Mutating an antibody Fv against an ArsR family regulator

The target was an ArsR family transcriptional regulator from Betaproteobacteria, possibly a single domain of it. Its site was mostly helical, with a neighboring strand and a few loop residues. All structures here were modeled, and the effects on binding are computed estimates that have not been tested experimentally.

Target sequence: MSIARRIAEADRRRAILAALSISAAYTLPERALRAQVEGIGYALSLDVLRADIAWLAEIGLVERAEMDDVSLTDRGLDIVLGRAQVPGVRRPEPGEL

Starting Fv: VH: QVQLQESGPGLVKPSETLSLTCTVSGFSVDTYFSHWVRQAPGKGLEWLGVIHRPDFIVYNTPFTSRLTISVDTSKNQFSLKLSSVTAADTAVYYCARSLAGAFDHWGQGTLVTVSS VL: EIVLTQSPDFQSVTPKEKVTITCRASQSVSRLLHWYQQKPDQSPKLLIKHASTLQSGIPSRFSGSGSGTDFTLTINSLEAEDAATYYCQQHYSLQLTFGQGTKLEIK

Co-folded model of the target and the binder:
Amino acid sequence: MSIARRIAEADRRRAILAALSISAAYTLPERALRAQVEGIGYALSLDVLRADIAWLAEIGLVERAEMDDVSLTDRGLDIVLGRAQVPGVRRPEPGEL
Amino acid sequence: QVQLQESGPGLVKPSETLSLTCTVSGFSVDTYFSHWVRQAPGKGLEWLGVIHRPDFIVYNTPFTSRLTISVDTSKNQFSLKLSSVTAADTAVYYCARSLAGAFDHWGQGTLVTVSS
Amino acid sequence: EIVLTQSPDFQSVTPKEKVTITCRASQSVSRLLHWYQQKPDQSPKLLIKHASTLQSGIPSRFSGSGSGTDFTLTINSLEAEDAATYYCQQHYSLQLTFGQGTKLEIK
Repeated sequence: MSIARRIAEADRRRAILAALSISAAYTLPERALRAQVEGIGYALSLDVLRADIAWLAEIGLVERAEMDDVSLTDRGLDIVLGRAQVPGVRRPEPGEL
Repeated sequence: QVQLQESGPGLVKPSETLSLTCTVSGFSVDTYFSHWVRQAPGKGLEWLGVIHRPDFIVYNTPFTSRLTISVDTSKNQFSLKLSSVTAADTAVYYCARSLAGAFDHWGQGTLVTVSS
Repeated sequence: EIVLTQSPDFQSVTPKEKVTITCRASQSVSRLLHWYQQKPDQSPKLLIKHASTLQSGIPSRFSGSGSGTDFTLTINSLEAEDAATYYCQQHYSLQLTFGQGTKLEIK
């Protein structure tokens, strides 16, 4: 897998967490989350989004709620805010927050 | 059908390296998170580490200096090496896969005894 | 560093009774907690994922509840084959941990 693809995946995963972080109760339905991420410039299918959500859930940064809702965990918020870091999610750039 | 199977020597001498391989079928090691968990006789479960693709590896902190987990996608296998073993490393070793953080499939386990 | 403490360590139970096992986390793990059953000389088997979701193929007499630090596994109308050791496990942290286990025996 190319370095460029790994960077793109890390950027997209951060965009998902960021969209959740500015949402009421840190929660969005899948389709609204997709729309928010696409609005930032990441064209992605629902299947790709679901794969990213599964990956983020695997490492405890998001969790599934009822009715296909996706919620940010406290650890996921720490990643968004740069309080912690994890391989596979892009760190915030200087001034991004 | 999803299956995981551990293989490797059942007896290892103290100070040497314990080496195990997990062969998986019914899914790709590339897709899921692959874990090693052990259980000393009569004791509870102890998580050792996880690998997802060669670029995501996390070890249980006490093992970071002795533990190596690796993956071979072409063989659909992942492996464990634990160096400098002692009698305290005698345990049943399980490989397992997780889905959304839960271990939904486990190998049958293999007992590794550390003895002279 | 997240410690999961189960209660009780051991319980002798009568068939058809309701059995409750608790798991307390040293800090919040949200709903990122799972339950396993392990019979002697067998691999663990996933029962409940994400606090309350029953794994496919698991009998409906098993249920889970809780969020944050306090979690419960319930067996309604215990059966003889439920004699086993039960473990909770969290994945809120990348340092995954298990509880110490709860052994159930049939009277």

Numbering is sequential along each chain. Antibody residues are marked heavy or light, and unmarked ones are the target's. At the start, heavy S98, A100 and G101 hydrogen bonded to E58, while heavy F33 covered W55, E58 and I59. Heavy R53 and D55 formed salt bridges with E9 and R6, respectively. Each trial was built on and compared with the best design so far, called the reference.

Trial 1 made light S30Q in CDR-L1, where the serine only grazed E63. Its effect on binding was evaluated, and the prediction was favorable. The glutamine lay against T73 and D74 and hydrogen bonded to the D74 backbone, while the heavy L99 backbone gained a bond to E58. The longer polar side chain probably bridged a gap that serine could not. This became the reference.

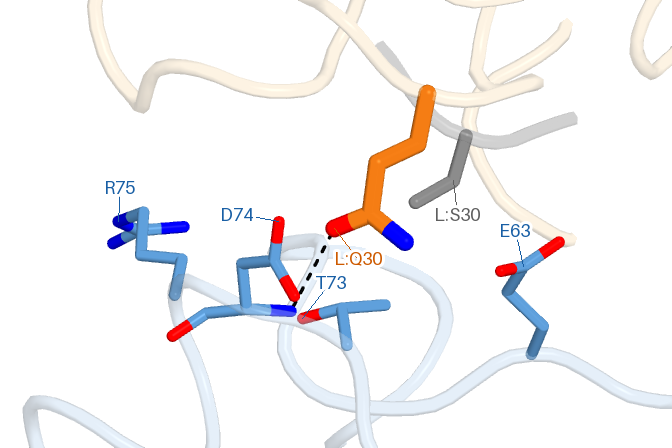
Light S30Q beside E63, T73, D74 and R75, with the old side chain gray, the new one orange and target residues blue. Each close-up shows one of several predicted models, with close polar atoms joined by dashes; some don't hold up in repeat predictions, and the text doesn't count them.

Trial 2 made light Y92W/L94Q in CDR-L3. The tyrosine had rested on R75 and bonded to it through the backbone, and the leucine had touched I59. The pair appeared highly detrimental to predicted binding. No reliable pose emerged, so contacts could not explain the result.

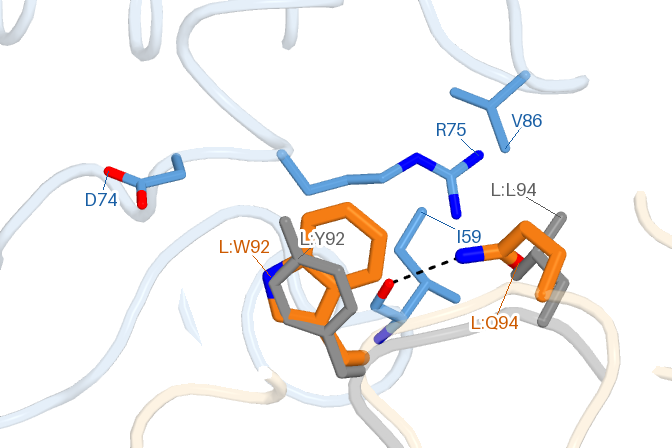
Light Y92W/L94Q with I59, D74, R75 and V86.

Trial 3 combined heavy S98I, at a serine hydrogen bonded to E58, with light Y92N, at the tyrosine on R75. The prediction classed this mutant as strongly affinity-reducing. Its placement was uncertain, but isoleucine lacks serine's hydroxyl and asparagine lacks tyrosine's ring, and either loss might have mattered.

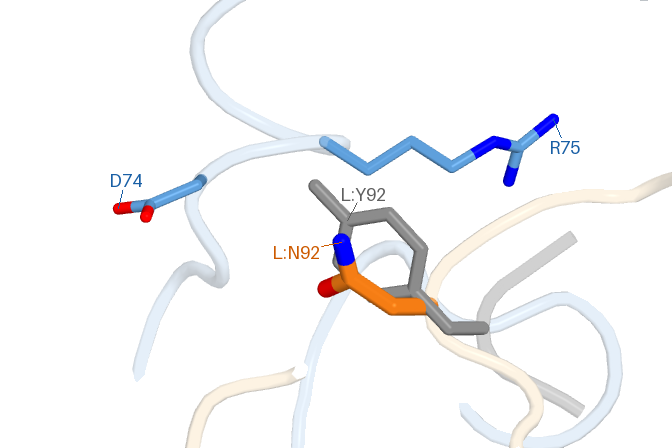
Light Y92N with D74 and R75.

Trial 4 made light Q30L/Y92H, replacing the glutamine on T73 and D74 and the tyrosine on R75. The computed call was very unfavorable. Leucine touched E63 and T73 but lost the D74 backbone bond, whereas histidine kept the R75 contacts and bonded to D74. The heavy L99 bond to E58 and the light L32 contact with G60 disappeared. Losing glutamine's amide was a plausible cost, though neither mutation was isolated.

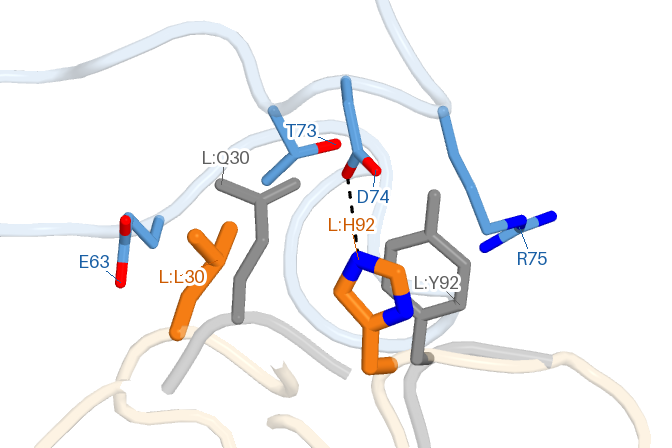
Light Q30L/Y92H with E63, T73, D74 and R75.

Trial 5 paired heavy H52F, where histidine skimmed W55, with light L94Y, where leucine sat against I59. In the model, this appeared very harmful to binding. Phenylalanine packed against W55, and tyrosine kept I59 while touching and hydrogen bonding to E58, but heavy L99 lost its E58 bond. These contacts did not readily explain so large a drop, although tyrosine may have crowded E58.

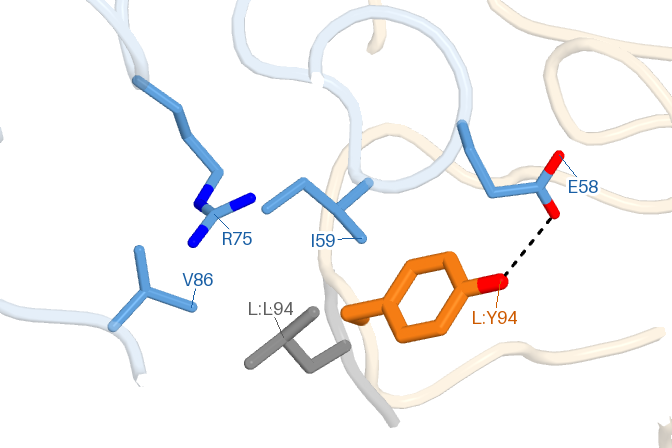
Light L94Y with E58, I59, R75 and V86.

Trial 6 made light H91N/L96W. The histidine had bonded to the A57 backbone and leaned on E58, and the leucine had no consistent target contact. The mutant was predicted to be affinity-enhancing. Asparagine bonded to the backbones of both A57 and E58, while tryptophan only brushed E58. Light R31 gained contacts with E63, heavy D55 traded packing on R6 for a salt bridge, and heavy F56 left W55. A small amide likely suited the exposed backbone near this helix end, though tryptophan may also have helped. Both mutations entered the reference.

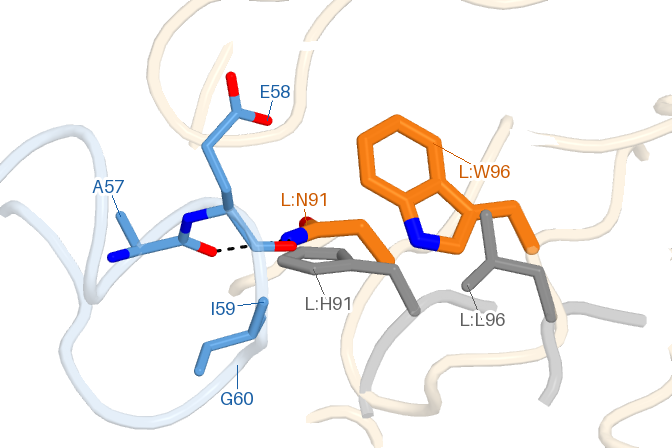
Light H91N/L96W with A57, E58, I59 and G60.

Trial 7 made heavy D55H/G101H, changing the aspartate paired with R6 and a glycine whose backbone bonded to E58. The predicted effect on binding was strongly unfavorable. The histidines kept only packing with R6 and a faint touch on E58. The pose shifted, and light R31, L32 and H50 stopped packing against E63. Lost charge, added bulk in CDR-H3, or both could have been responsible.

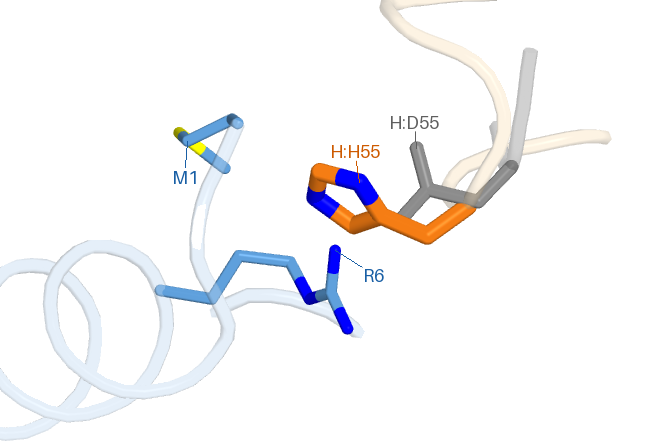
Heavy D55H with M1 and R6.

Trial 8 applied light Q30L/Y92H to the updated reference, where glutamine still met T73 and D74 and tyrosine still met R75. It again appeared severely detrimental to modeled binding. The new side chains behaved as in trial 4. Heavy F56 gained P87, but light R31 and H50 lost packing on E63, and light H50 lost its R64 backbone bond. The repeat suggested that the penalty belonged to the pair itself.

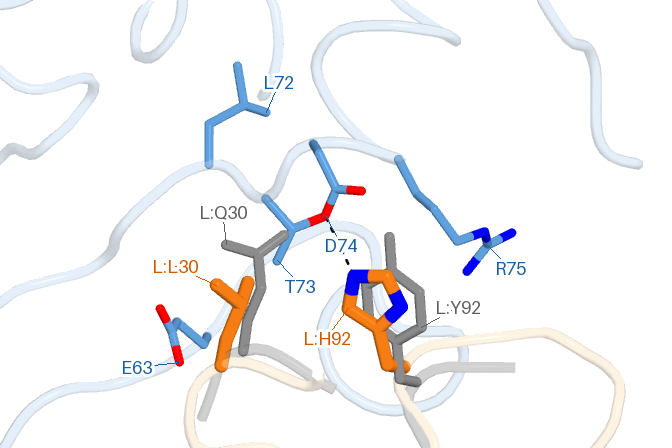
Light Q30L/Y92H with E63, L72, T73, D74 and R75.

Trial 9 made light Q30L/N91A, at residues bonded to the target backbone, the first at D74 and the second at A57 and E58. Its computed classification was strongly affinity-reducing. The complex could not be modeled with confidence, perhaps because neither new side chain could supply those hydrogen bonds.

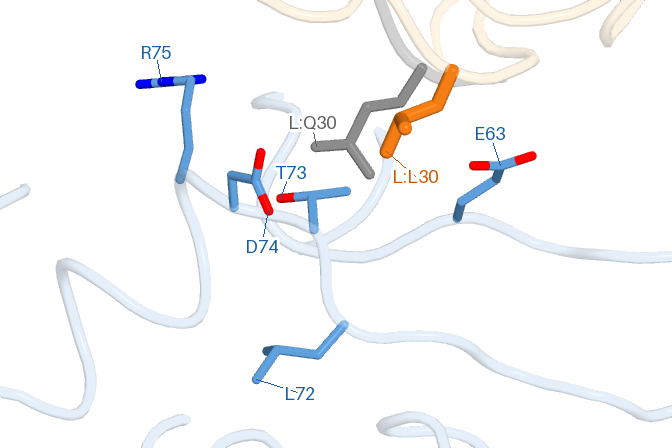
Light Q30L with E63, L72, T73, D74 and R75.

Trial 10 made heavy H52Y/L99Y. The histidine had scarcely reached W55, and the leucine had only brushed A54 and E58. The pair appeared beneficial to predicted binding. Heavy Y52 settled against W55, while heavy Y99 packed against A54 and bonded to E58 through its backbone. The larger rings probably filled loose spots along the helix, though their shares could not be separated. Both were carried into the reference.

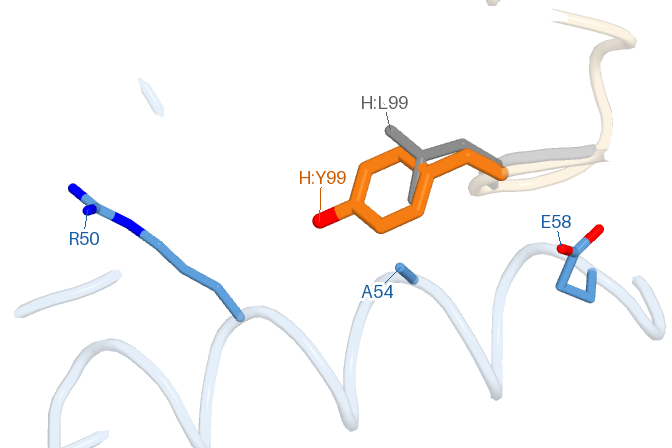
Heavy L99Y with R50, A54 and E58.

Trial 11 made heavy Y52F/R53S. The tyrosine had rested on W55, and the arginine had touched M1 and paired with E9 while lying near the positive R5. The computed call was about neutral, so the reference stayed. Phenylalanine kept W55, heavy F56 regained it, and serine made no lasting contact. The tyrosine hydroxyl seemed dispensable, and relief from repulsion by R5 may have offset the lost salt bridge.

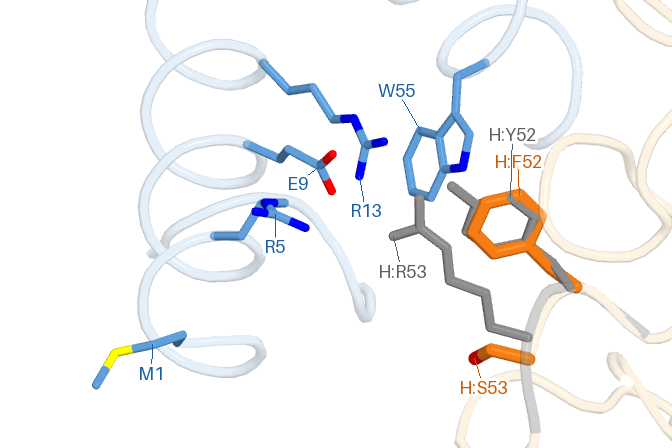
Heavy Y52F/R53S with M1, R5, E9, R13 and W55.

Trial 12 combined heavy F33Y, at the ring covering W55, E58 and I59, with light N91R, at the amide bonded to A57 and E58. This appeared very damaging to predicted binding. No dependable pose was found. Either enlargement may have overfilled the center of the interface.

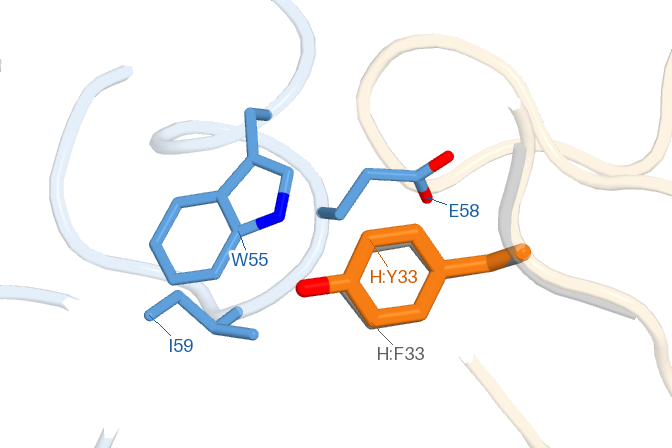
Heavy F33Y laid onto the earlier design's pose, with W55, E58 and I59.

Trial 13 paired heavy S98K with light H50N. The serine had bonded to E58, and the histidine had lain against E63 and R64 and bonded to the R64 backbone. The mutant was predicted to be sharply affinity-reducing. Lysine formed a salt bridge with E58, and heavy H35, D55 and F56 also gained contacts. However, asparagine fell out of steady contact, and light R31 lost E63 and R64. Releasing that strand, or the cost of fitting lysine, probably outweighed the gains.

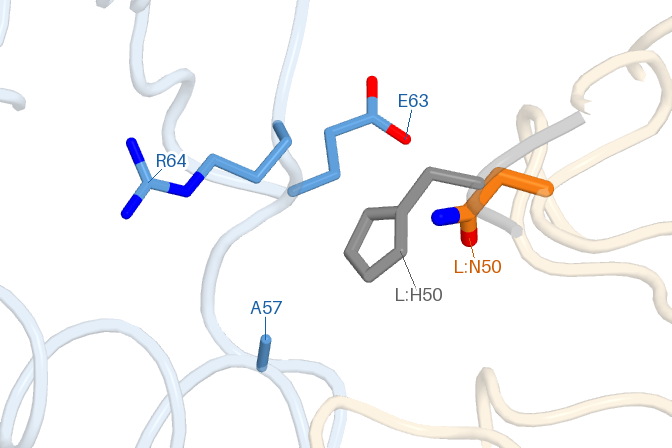
Light H50N with A57, E63 and R64.

Trial 14 made heavy F33K/G101M, replacing the ring over W55, E58 and I59 and the glycine bonded to E58. The modeled effect was very unfavorable. There was no trustworthy pose to inspect, but a charge on a hydrophobic patch and bulk in place of glycine were both plausible causes.

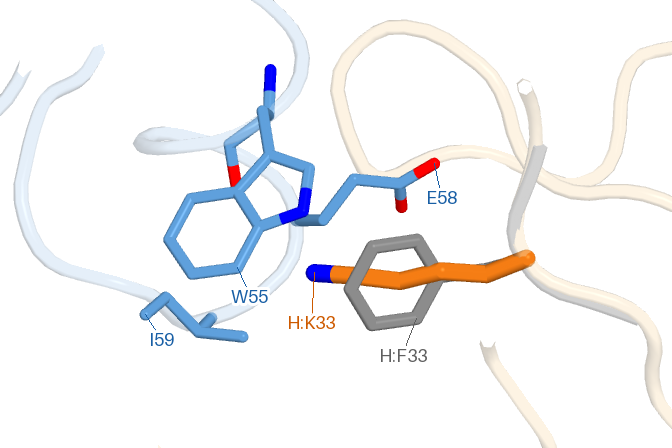
Heavy F33K laid onto the earlier design's pose, with W55, E58 and I59.

Trial 15 made light N91L alone, at the asparagine bonded to the A57 and E58 backbones. It appeared highly detrimental to computed binding. Leucine touched I59 but made neither bond, and the link from light Y92 to R75 rearranged. Since the two side chains are similar in size, hydrogen bonding was probably what this position needed.

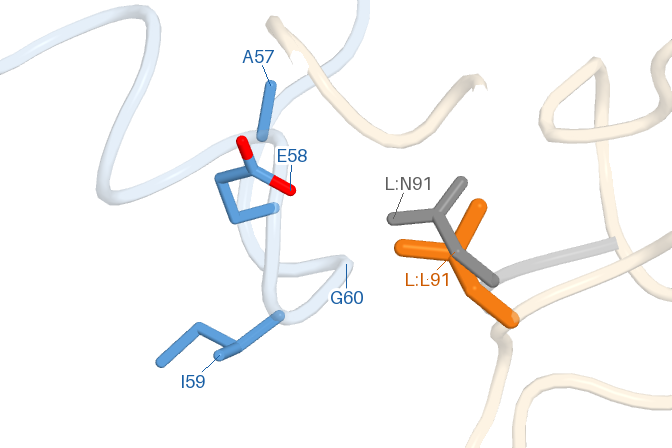
Light N91L with A57, E58, I59 and G60.

The best design overall came from trial 10 and carried heavy H52Y/L99Y and light S30Q/H91N/L96W. It was predicted to bind far better than the start, with a confidently modeled interface.

Final Fv: VH: QVQLQESGPGLVKPSETLSLTCTVSGFSVDTYFSHWVRQAPGKGLEWLGVIYRPDFIVYNTPFTSRLTISVDTSKNQFSLKLSSVTAADTAVYYCARSYAGAFDHWGQGTLVTVSS VL: EIVLTQSPDFQSVTPKEKVTITCRASQSVQRLLHWYQQKPDQSPKLLIKHASTLQSGIPSRFSGSGSGTDFTLTINSLEAEDAATYYCQQNYSLQWTFGQGTKLEIK

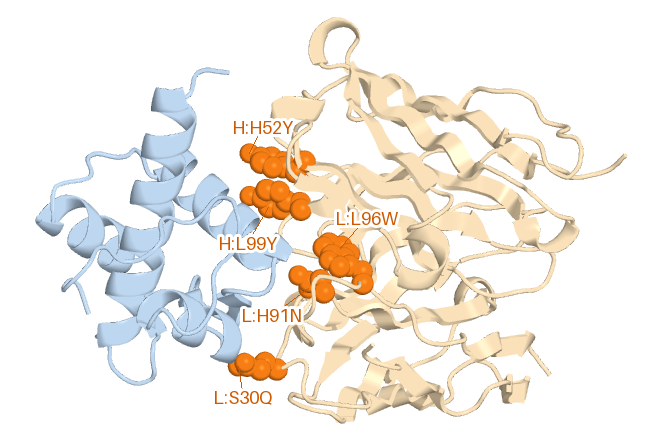
The whole final complex, with the target pale blue, the Fv pale orange and side chains that differ from the start as orange spheres.

The predictions favored compact hydrogen bonding partners around E58: serine at heavy 98, glycine at heavy 101 and asparagine at light 91, which arrived together with tryptophan at light 96. Around these, they favored hydrophobic cover for A54, W55 and I59 from heavy F33, F56 and Y99, tyrosine or phenylalanine at heavy 52, and light L94. At the edges, the preferred design had light Q30 reaching the D74 backbone, light Y92 on R75, light R31 and H50 along E63 and R64, and heavy D55 opposite R6. Heavy R53 looked replaceable.

The predictions argued against trading backbone-binding amides for hydrophobic side chains, most clearly at light 91. On the weaker evidence of paired mutations, they also disfavored bulk at heavy 98 or 101 and the replacements tried for heavy F33 and light Y92 and L94. Extra contacts with E58 did not rescue variants that gave up existing ones.